The target is a SnoaL-like domain-containing protein from Ectothiorhodospiraceae: MCYLLSKLPAAKRLTSRKSQPDGALMKHTEQFLREFNEAWAREDAAAILAAVTDDIRFRMANEAGVGSKEDFAKVLNDMQGSGNTFELAIDRVIVGDGQAAVNGEMRMTDTSGQKKIYAFCDIYTLRGDKISEMMAYVMEKAAS

The starting binder is a nanobody (VHH) of 112 residues: EVQLVESGGGLVQAGGSLRLSCVASGITIDNHSMAWYRQPPGNERDWVATISPKKTAYADSVKGRFTVSRDNAKNTLYLQMNSLEPEDTATYYCWDNRAKIWGQGTLVTVSS

This is the structural model for those sequences.
Amino acid sequence: MCYLLSKLPAAKRLTSRKSQPDGALMKHTEQFLREFNEAWAREDAAAILAAVTDDIRFRMANEAGVGSKEDFAKVLNDMQGSGNTFELAIDRVIVGDGQAAVNGEMRMTDTSGQKKIYAFCDIYTLRGDKISEMMAYVMEKAAS
Amino acid sequence: EVQLVESGGGLVQAGGSLRLSCVASGITIDNHSMAWYRQPPGNERDWVATISPKKTAYADSVKGRFTVSRDNAKNTLYLQMNSLEPEDTATYYCWDNRAKIWGQGTLVTVSS
């Protein structure tokens, strides 16, 4: 009995690797990422840091990245305290197996009242219920 | 006027404890994301601890020794610092991310 079960080809089971995520898990992950991005719009470093792993790897696509929560906290400190305000518009949340993408727009109003619009696309790696990697692509849009 | 005022710093021997306070005025800090930072002499301001409505986070160097908390009735953020080491010597600053303001700092000196 055990001999025949050990002969069952695990490789043939690997051909069914196209299992779909549980719909409840995808909905939970989508809501988590929406809340995470809202925390960025508020410049809420406490909420951002609570959502990432201790070994978070964070990178803006055009810059060198950081590989610890302590260094990530310093990056957030440098990005905050600007006096700018932000409005978030999420277009899509795409959830895969252990990875996700979010794209949308961030509308900034500076202290002089001037407005800028940024298009963004962020790529995430998730571990458990936290973010372990984040790569951010951000582009300024032309004023309309 | 919105202000954060830190207090409770001072000279303490290694192994000792201190409790820092950050009293807010002009805002209510209930449900704000807030943090403690520290600036060692001659160095950059480093993250210490963060409190959100449902989460806390700590720098690795202070985990297990420091505890961030808040008392909404007193509109005050706290940092309990235990088992202090000379490397903890710094000016400690309170940060409120909603209001985007820093306190003026309180000096902690840990002697060996």

Positions are numbered sequentially along each chain, without an antibody numbering scheme. All structures and outcomes here are computed predictions, not experimental measurements.

The site is largely helical and spans two stretches of the target. One runs from Arg42 to Ala50, with acidic Glu43 and Asp44 leading into an alanine-rich surface. The other runs from Lys69 to Gln80 and carries more long, polar side chains.

In the starting design, the binder's CDR2 lies along the alanines, while CDR1 and CDR3 reach the acidic pair and CDR3 also meets Gln80. The framework takes part too. Its Trp47 rests against the target's Leu49, Lys69, Glu70 and Ala73, and its Tyr37 against Asn77. Binder Asp46 and Lys63 form salt bridges with target Lys74 and Asp54, respectively. This design is the current lead at the outset, and each mutant is made from, and compared with, the lead of the moment.

Under S52Q, predicted affinity for the target drops sharply. The binder's Ser52, in CDR2, sits against the target's Ala46, and with glutamine there the complex has no reliable modelled arrangement. The longer side chain probably lacks room so near the helix.

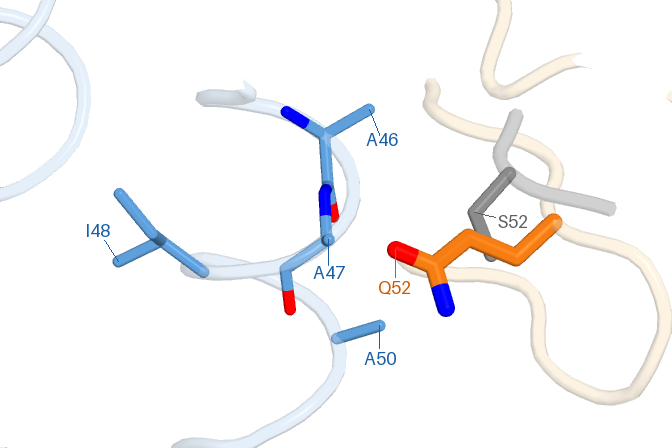
S52Q beside target Ala46, Ala47, Ile48 and Ala50, with the old side chain in gray, the new one in orange and target residues in blue. The close-ups each come from a single predicted structure, whose polar contacts are dashed; the text counts only contacts that most of the models share.

When S52N is introduced, the complex is predicted to be much weaker. Asparagine is one carbon shorter than glutamine, yet the serine's contact with target Ala46 again gives way to an uncertain placement. Even modest growth appears to be too much here.

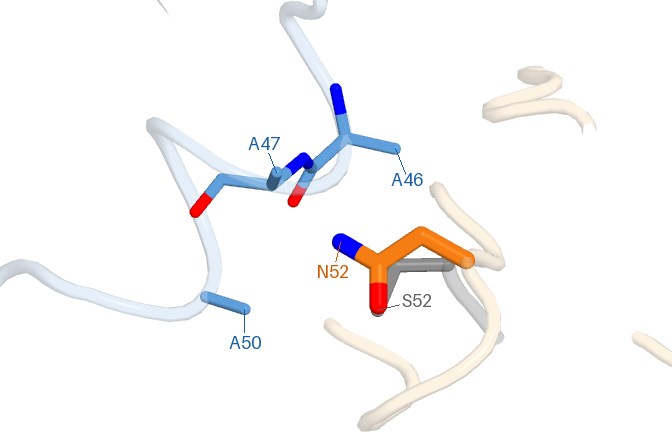
S52N laid onto the earlier design's pose, near target Ala46, Ala47 and Ala50.

Once S33D is introduced, the nanobody is expected to be a weaker binder. Its Ser33, in CDR1, hydrogen-bonds to the target's Asp44, whereas the mutant cannot be positioned with confidence. Aspartate would put a negative charge beside an already acidic loop, so repulsion is a likely cause.

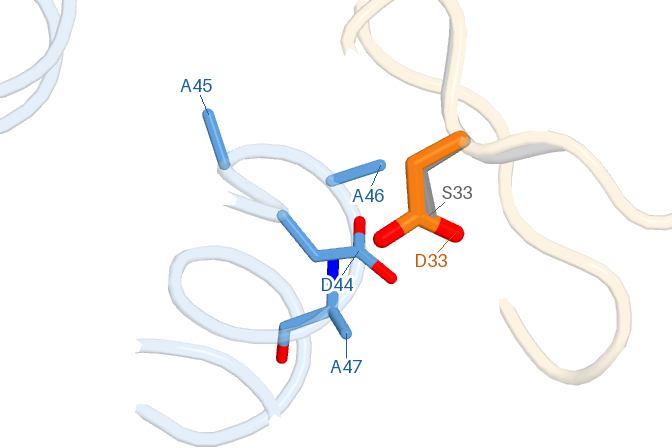
S33D laid onto the earlier design's pose, near target Asp44, Ala45, Ala46 and Ala47.

Under I51L, computed affinity goes down. The binder's Ile51 only grazes target Ala46, so direct contacts do little to explain why the leucine mutant has no dependable pose. Moving the side chain's branch point may disturb the shape of CDR2.

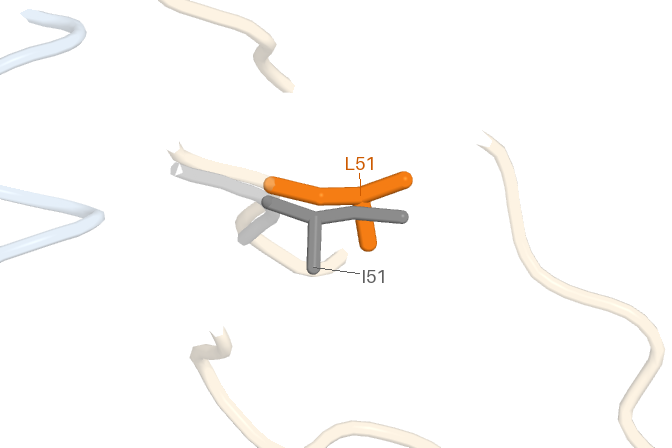
I51L, with no target residue close enough to be drawn.

When W95F is introduced, the modelled complex is about as tight as before. The binder's Trp95, in CDR3, leans on the target's Gln80, while phenylalanine leans on Asn77 instead. One aromatic contact seems to substitute for another, and the lead keeps its tryptophan.

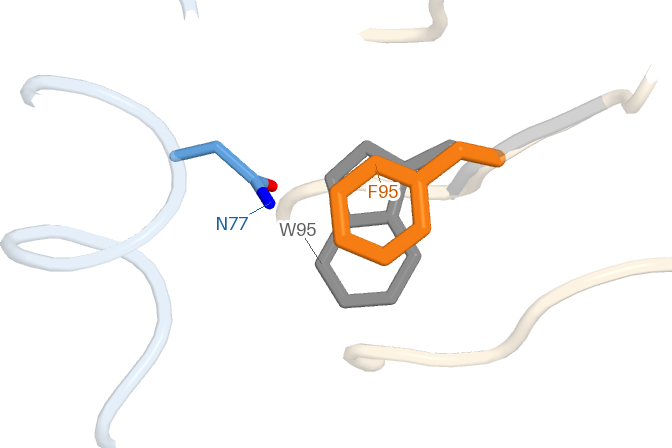
W95F near target Asn77, with the old binder laid onto the new pose.

Once A59H is introduced, the design becomes a far weaker binder in the prediction. Its Ala59 lies against the target's Glu70, and with histidine no convincing complex emerges. An imidazole ring could in principle pair with glutamate, but it probably does not fit where a methyl group already makes contact.

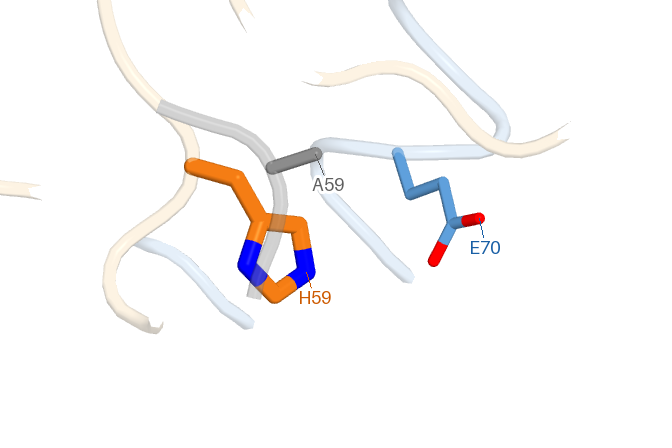
A59H next to target Glu70.

Under S33N, predicted affinity goes up. The serine's hydrogen bond to target Asp44 is replaced by one from asparagine to the backbone of Glu43, although the binder's Tyr37 loses contact with Asn77. Asparagine is about the size of aspartate but is neutral and can donate hydrogen bonds, which plausibly suits this acidic loop. The mutant becomes the current lead.

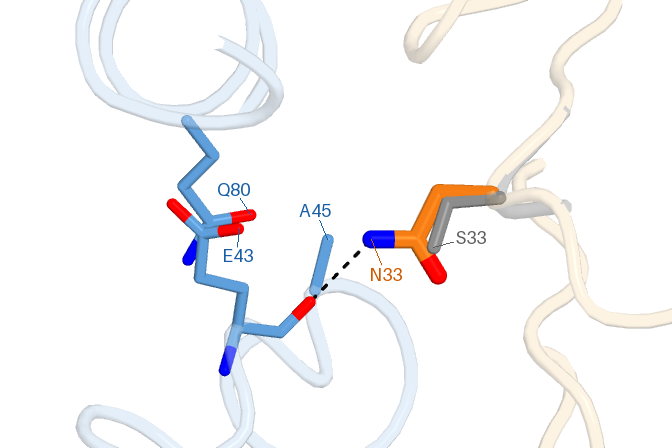
S33N near target Glu43, Ala45 and Gln80, with the old binder laid onto the new pose.

When I51V is introduced, the complex is predicted to be essentially no different. Valine, like isoleucine, only brushes target Ala46. The binder's Tyr37 regains Asn77 and its Thr50 picks up Ala45 and Leu49, without a net benefit. Valine shares the beta-branching that leucine lacks, which may be why it is tolerated. Ile51 stays.

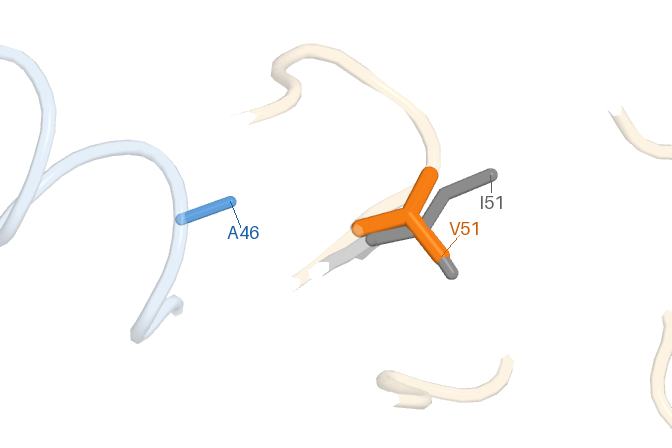
I51V with target Ala46.

Once N97Y is introduced, the nanobody is expected to be a tighter binder. In the current lead, Asn97 of CDR3 hydrogen-bonds to the backbone of target Gln80. Tyrosine instead lies against Ala45 and Asn77 and hydrogen-bonds to the latter, so the gain may come from a larger side chain bridging both stretches of the site.

Elsewhere, binder Tyr37 recovers target Asn77, Thr50 meets Ala45, and Glu44 forms a salt bridge with Lys74, while binder Lys100 loses a hydrogen bond to the Asn77 backbone. The current lead is now S33N+N97Y.

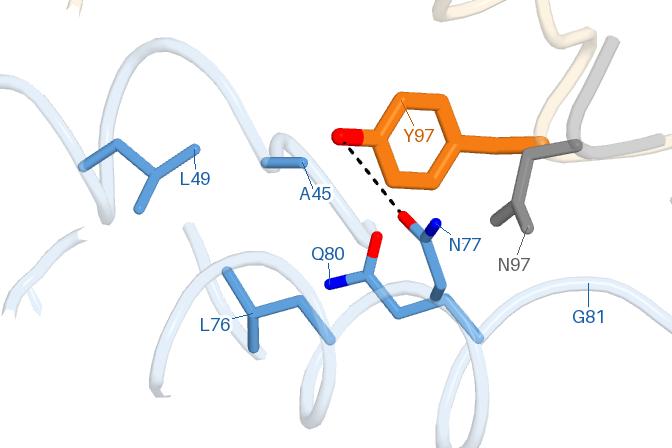
N97Y among target Ala45, Leu49, Leu76, Asn77, Gln80 and Gly81.

Under S52H, modelled affinity falls steeply. In this lead the binder's Ser52 hydrogen-bonds to target Asp44, and with histidine the binding geometry becomes uncertain. Histidine can also donate a hydrogen bond, so its bulk is the likelier problem.

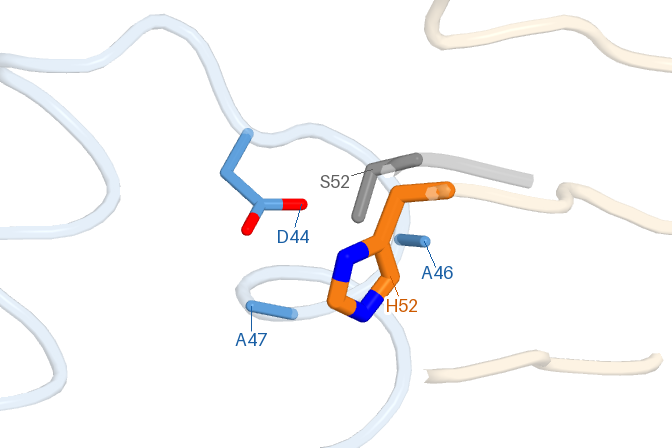
S52H near target Asp44, Ala46 and Ala47.

When A57F is introduced, the computed complex is far weaker. The binder's Ala57, in CDR2, nestles against the target's Ala46, Leu49 and Ala50, and the phenylalanine mutant finds no credible fit. The patch is hydrophobic, but it seems too closely approached to admit a ring.

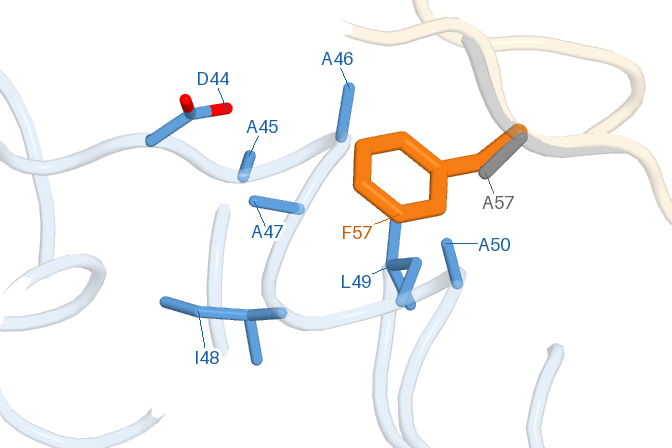
A57F laid onto the earlier design's pose, along target Asp44 through Ala50.

Once S52Y is introduced, the design is predicted to be a much weaker binder. Tyrosine keeps a hydroxyl but carries it far from where serine meets target Asp44, and the pose is again unresolved. Amides and rings alike fare poorly at this position, which points to a size limit.

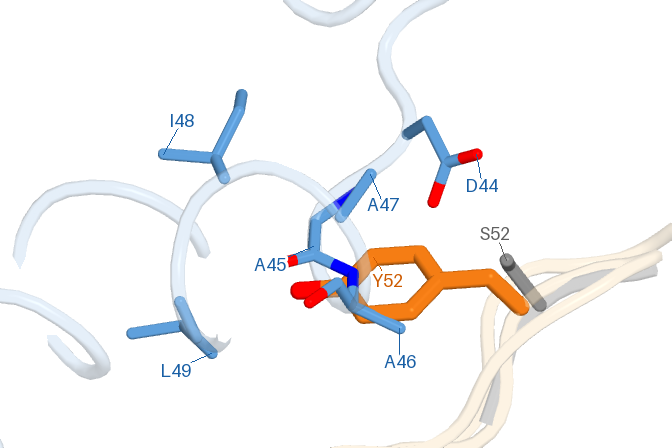
S52Y laid onto the earlier design's pose, along target Asp44 through Leu49.

Under Y97M, predicted affinity holds steady. Methionine keeps the contact with target Ala45 but gives up tyrosine's packing and hydrogen bond with Asn77. The binder gains a salt bridge from Lys63 to Asp54, while losing the one from Glu44 to Lys74 and the contact between its Ala57 and target Ala50. Nonpolar bulk against Ala45 may be sufficient, though these shifts blur the comparison. Tyr97 is retained.

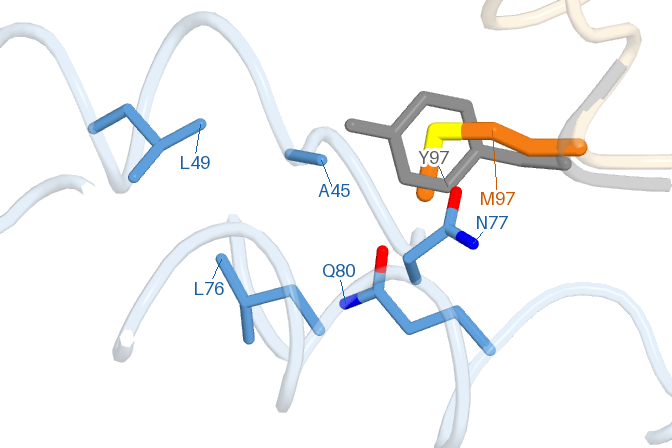
Y97M among target Ala45, Leu49, Leu76, Asn77 and Gln80.

When K55Y is introduced, the modelled complex is tighter. At this CDR2 position, lysine and tyrosine both rest on the target's Ala46 and Ala47. Binder Lys63 gains its salt bridge with Asp54, and Ala57 loses touch with Ala46. The contacts offer no clear explanation, but an uncharged residue may suit the alanine surface better. The current lead becomes S33N+K55Y+N97Y.

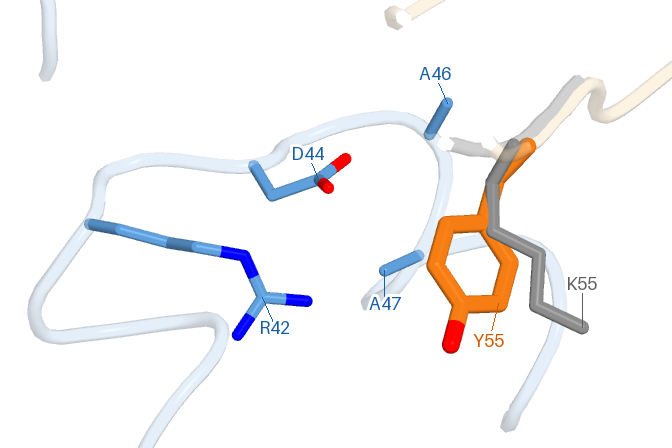
K55Y near target Arg42, Asp44, Ala46 and Ala47.

Once Y97F is introduced, the nanobody is expected to be neither a tighter nor a weaker binder. In this lead Tyr97 contacts target Ala45 and Asn77 without a hydrogen bond, and phenylalanine keeps both partners while adding Gln80. The hydroxyl appears dispensable, and the lead is unchanged.

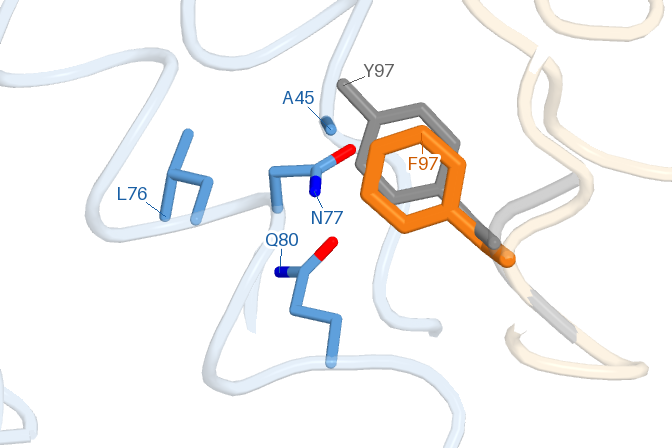
Y97F near target Ala45, Leu76, Asn77 and Gln80.

Under Y55A, computed affinity stays about level. Alanine still reaches target Ala46 and Ala47. Binder Lys54 now meets Arg42 and Ala57 regains Ala46, while Lys100 leaves Gly81. Since so small a residue matches tyrosine, the earlier gain may owe more to removing lysine than to adding a ring. Tyr55 remains in the lead.

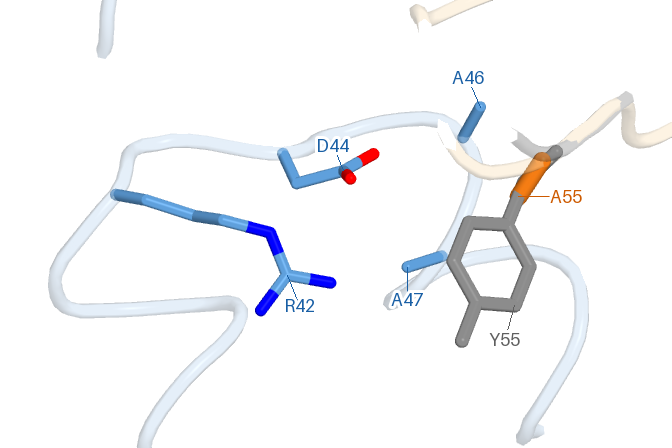
Y55A near target Arg42, Asp44, Ala46 and Ala47.

When Y97N is introduced, restoring the starting residue, the complex is predicted to be weaker. Asparagine gives up target Ala45 and only skims Asn77, Gln80 and Gly81. The binder also loses Glu44's salt bridge with Lys74, along with hydrogen bonds from Tyr37 to the Ala73 backbone and from Lys100 to the Asp78 backbone. This supports the reading that position 97 needs a sizeable, largely nonpolar side chain, and the tyrosine is kept.

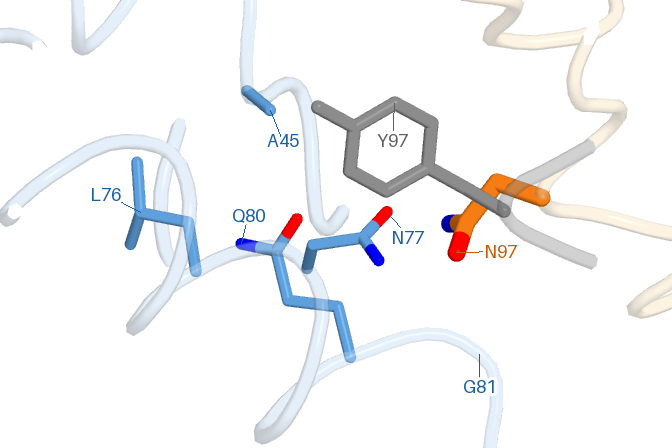
Y97N near target Ala45, Leu76, Asn77, Gln80 and Gly81.

Once K100L is introduced, the design becomes a far weaker binder in the prediction. Its Lys100, in CDR3, hydrogen-bonds to the backbone of target Asp78 and Gln80 and touches Gly81. Leucine makes no lasting contact, and the salt bridge from binder Glu44 to Lys74 also disappears. Lysine's amino group probably serves the exposed carbonyls at the end of the helix, which leucine cannot do. The mutation is not carried forward.

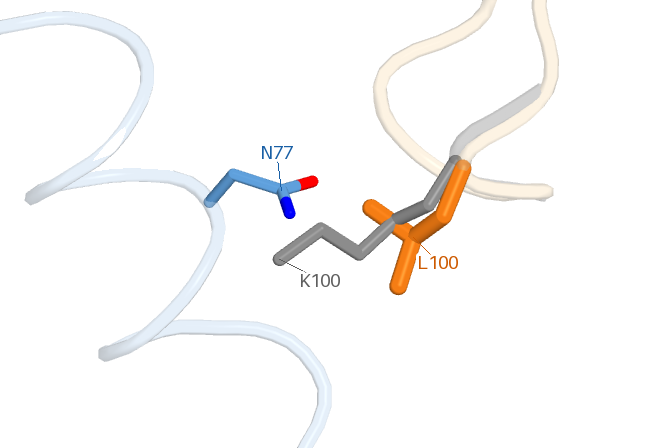
K100L near target Asn77, with the old binder laid onto the new pose.

The best design overall is S33N+K55Y+N97Y, which is predicted to bind far more tightly than the start and has a confidently modelled interface. Its sequence is: EVQLVESGGGLVQAGGSLRLSCVASGITIDNHNMAWYRQPPGNERDWVATISPKYTAYADSVKGRFTVSRDNAKNTLYLQMNSLEPEDTATYYCWDYRAKIWGQGTLVTVSS

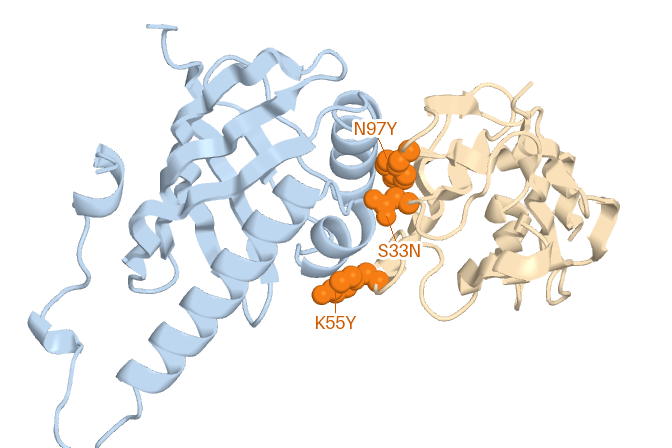
The whole final complex, with the target in pale blue, the binder in pale orange and the side chains changed by S33N+K55Y+N97Y as orange spheres.

Against this target, the predictions favor a close-fitting CDR2 with small residues: serine at 52 beside target Asp44, alanine at 57 against Leu49 and Ala50, and alanine at 59 against Glu70. Position 55, over Ala46 and Ala47, does well with uncharged tyrosine or alanine, and position 51 with beta-branched isoleucine or valine. In CDR1, asparagine at 33 offers a neutral hydrogen-bond donor to the Glu43 backbone.

In CDR3, the predictions favor tyrosine, phenylalanine or methionine at 97 to cover target Ala45, and lysine at 100 for the backbone of Asp78 and Gln80. Either tryptophan or phenylalanine serves at 95. The framework's Tyr37 and Trp47, with the salt bridges from binder Glu44 and Asp46 to Lys74 and from Lys63 to Asp54, complete the modelled interface, although no mutant tests them directly. The changes the predictions disfavor are added bulk at 52, 57 or 59, a negative charge at 33, a small polar residue at 97, and leucine at 51 or 100.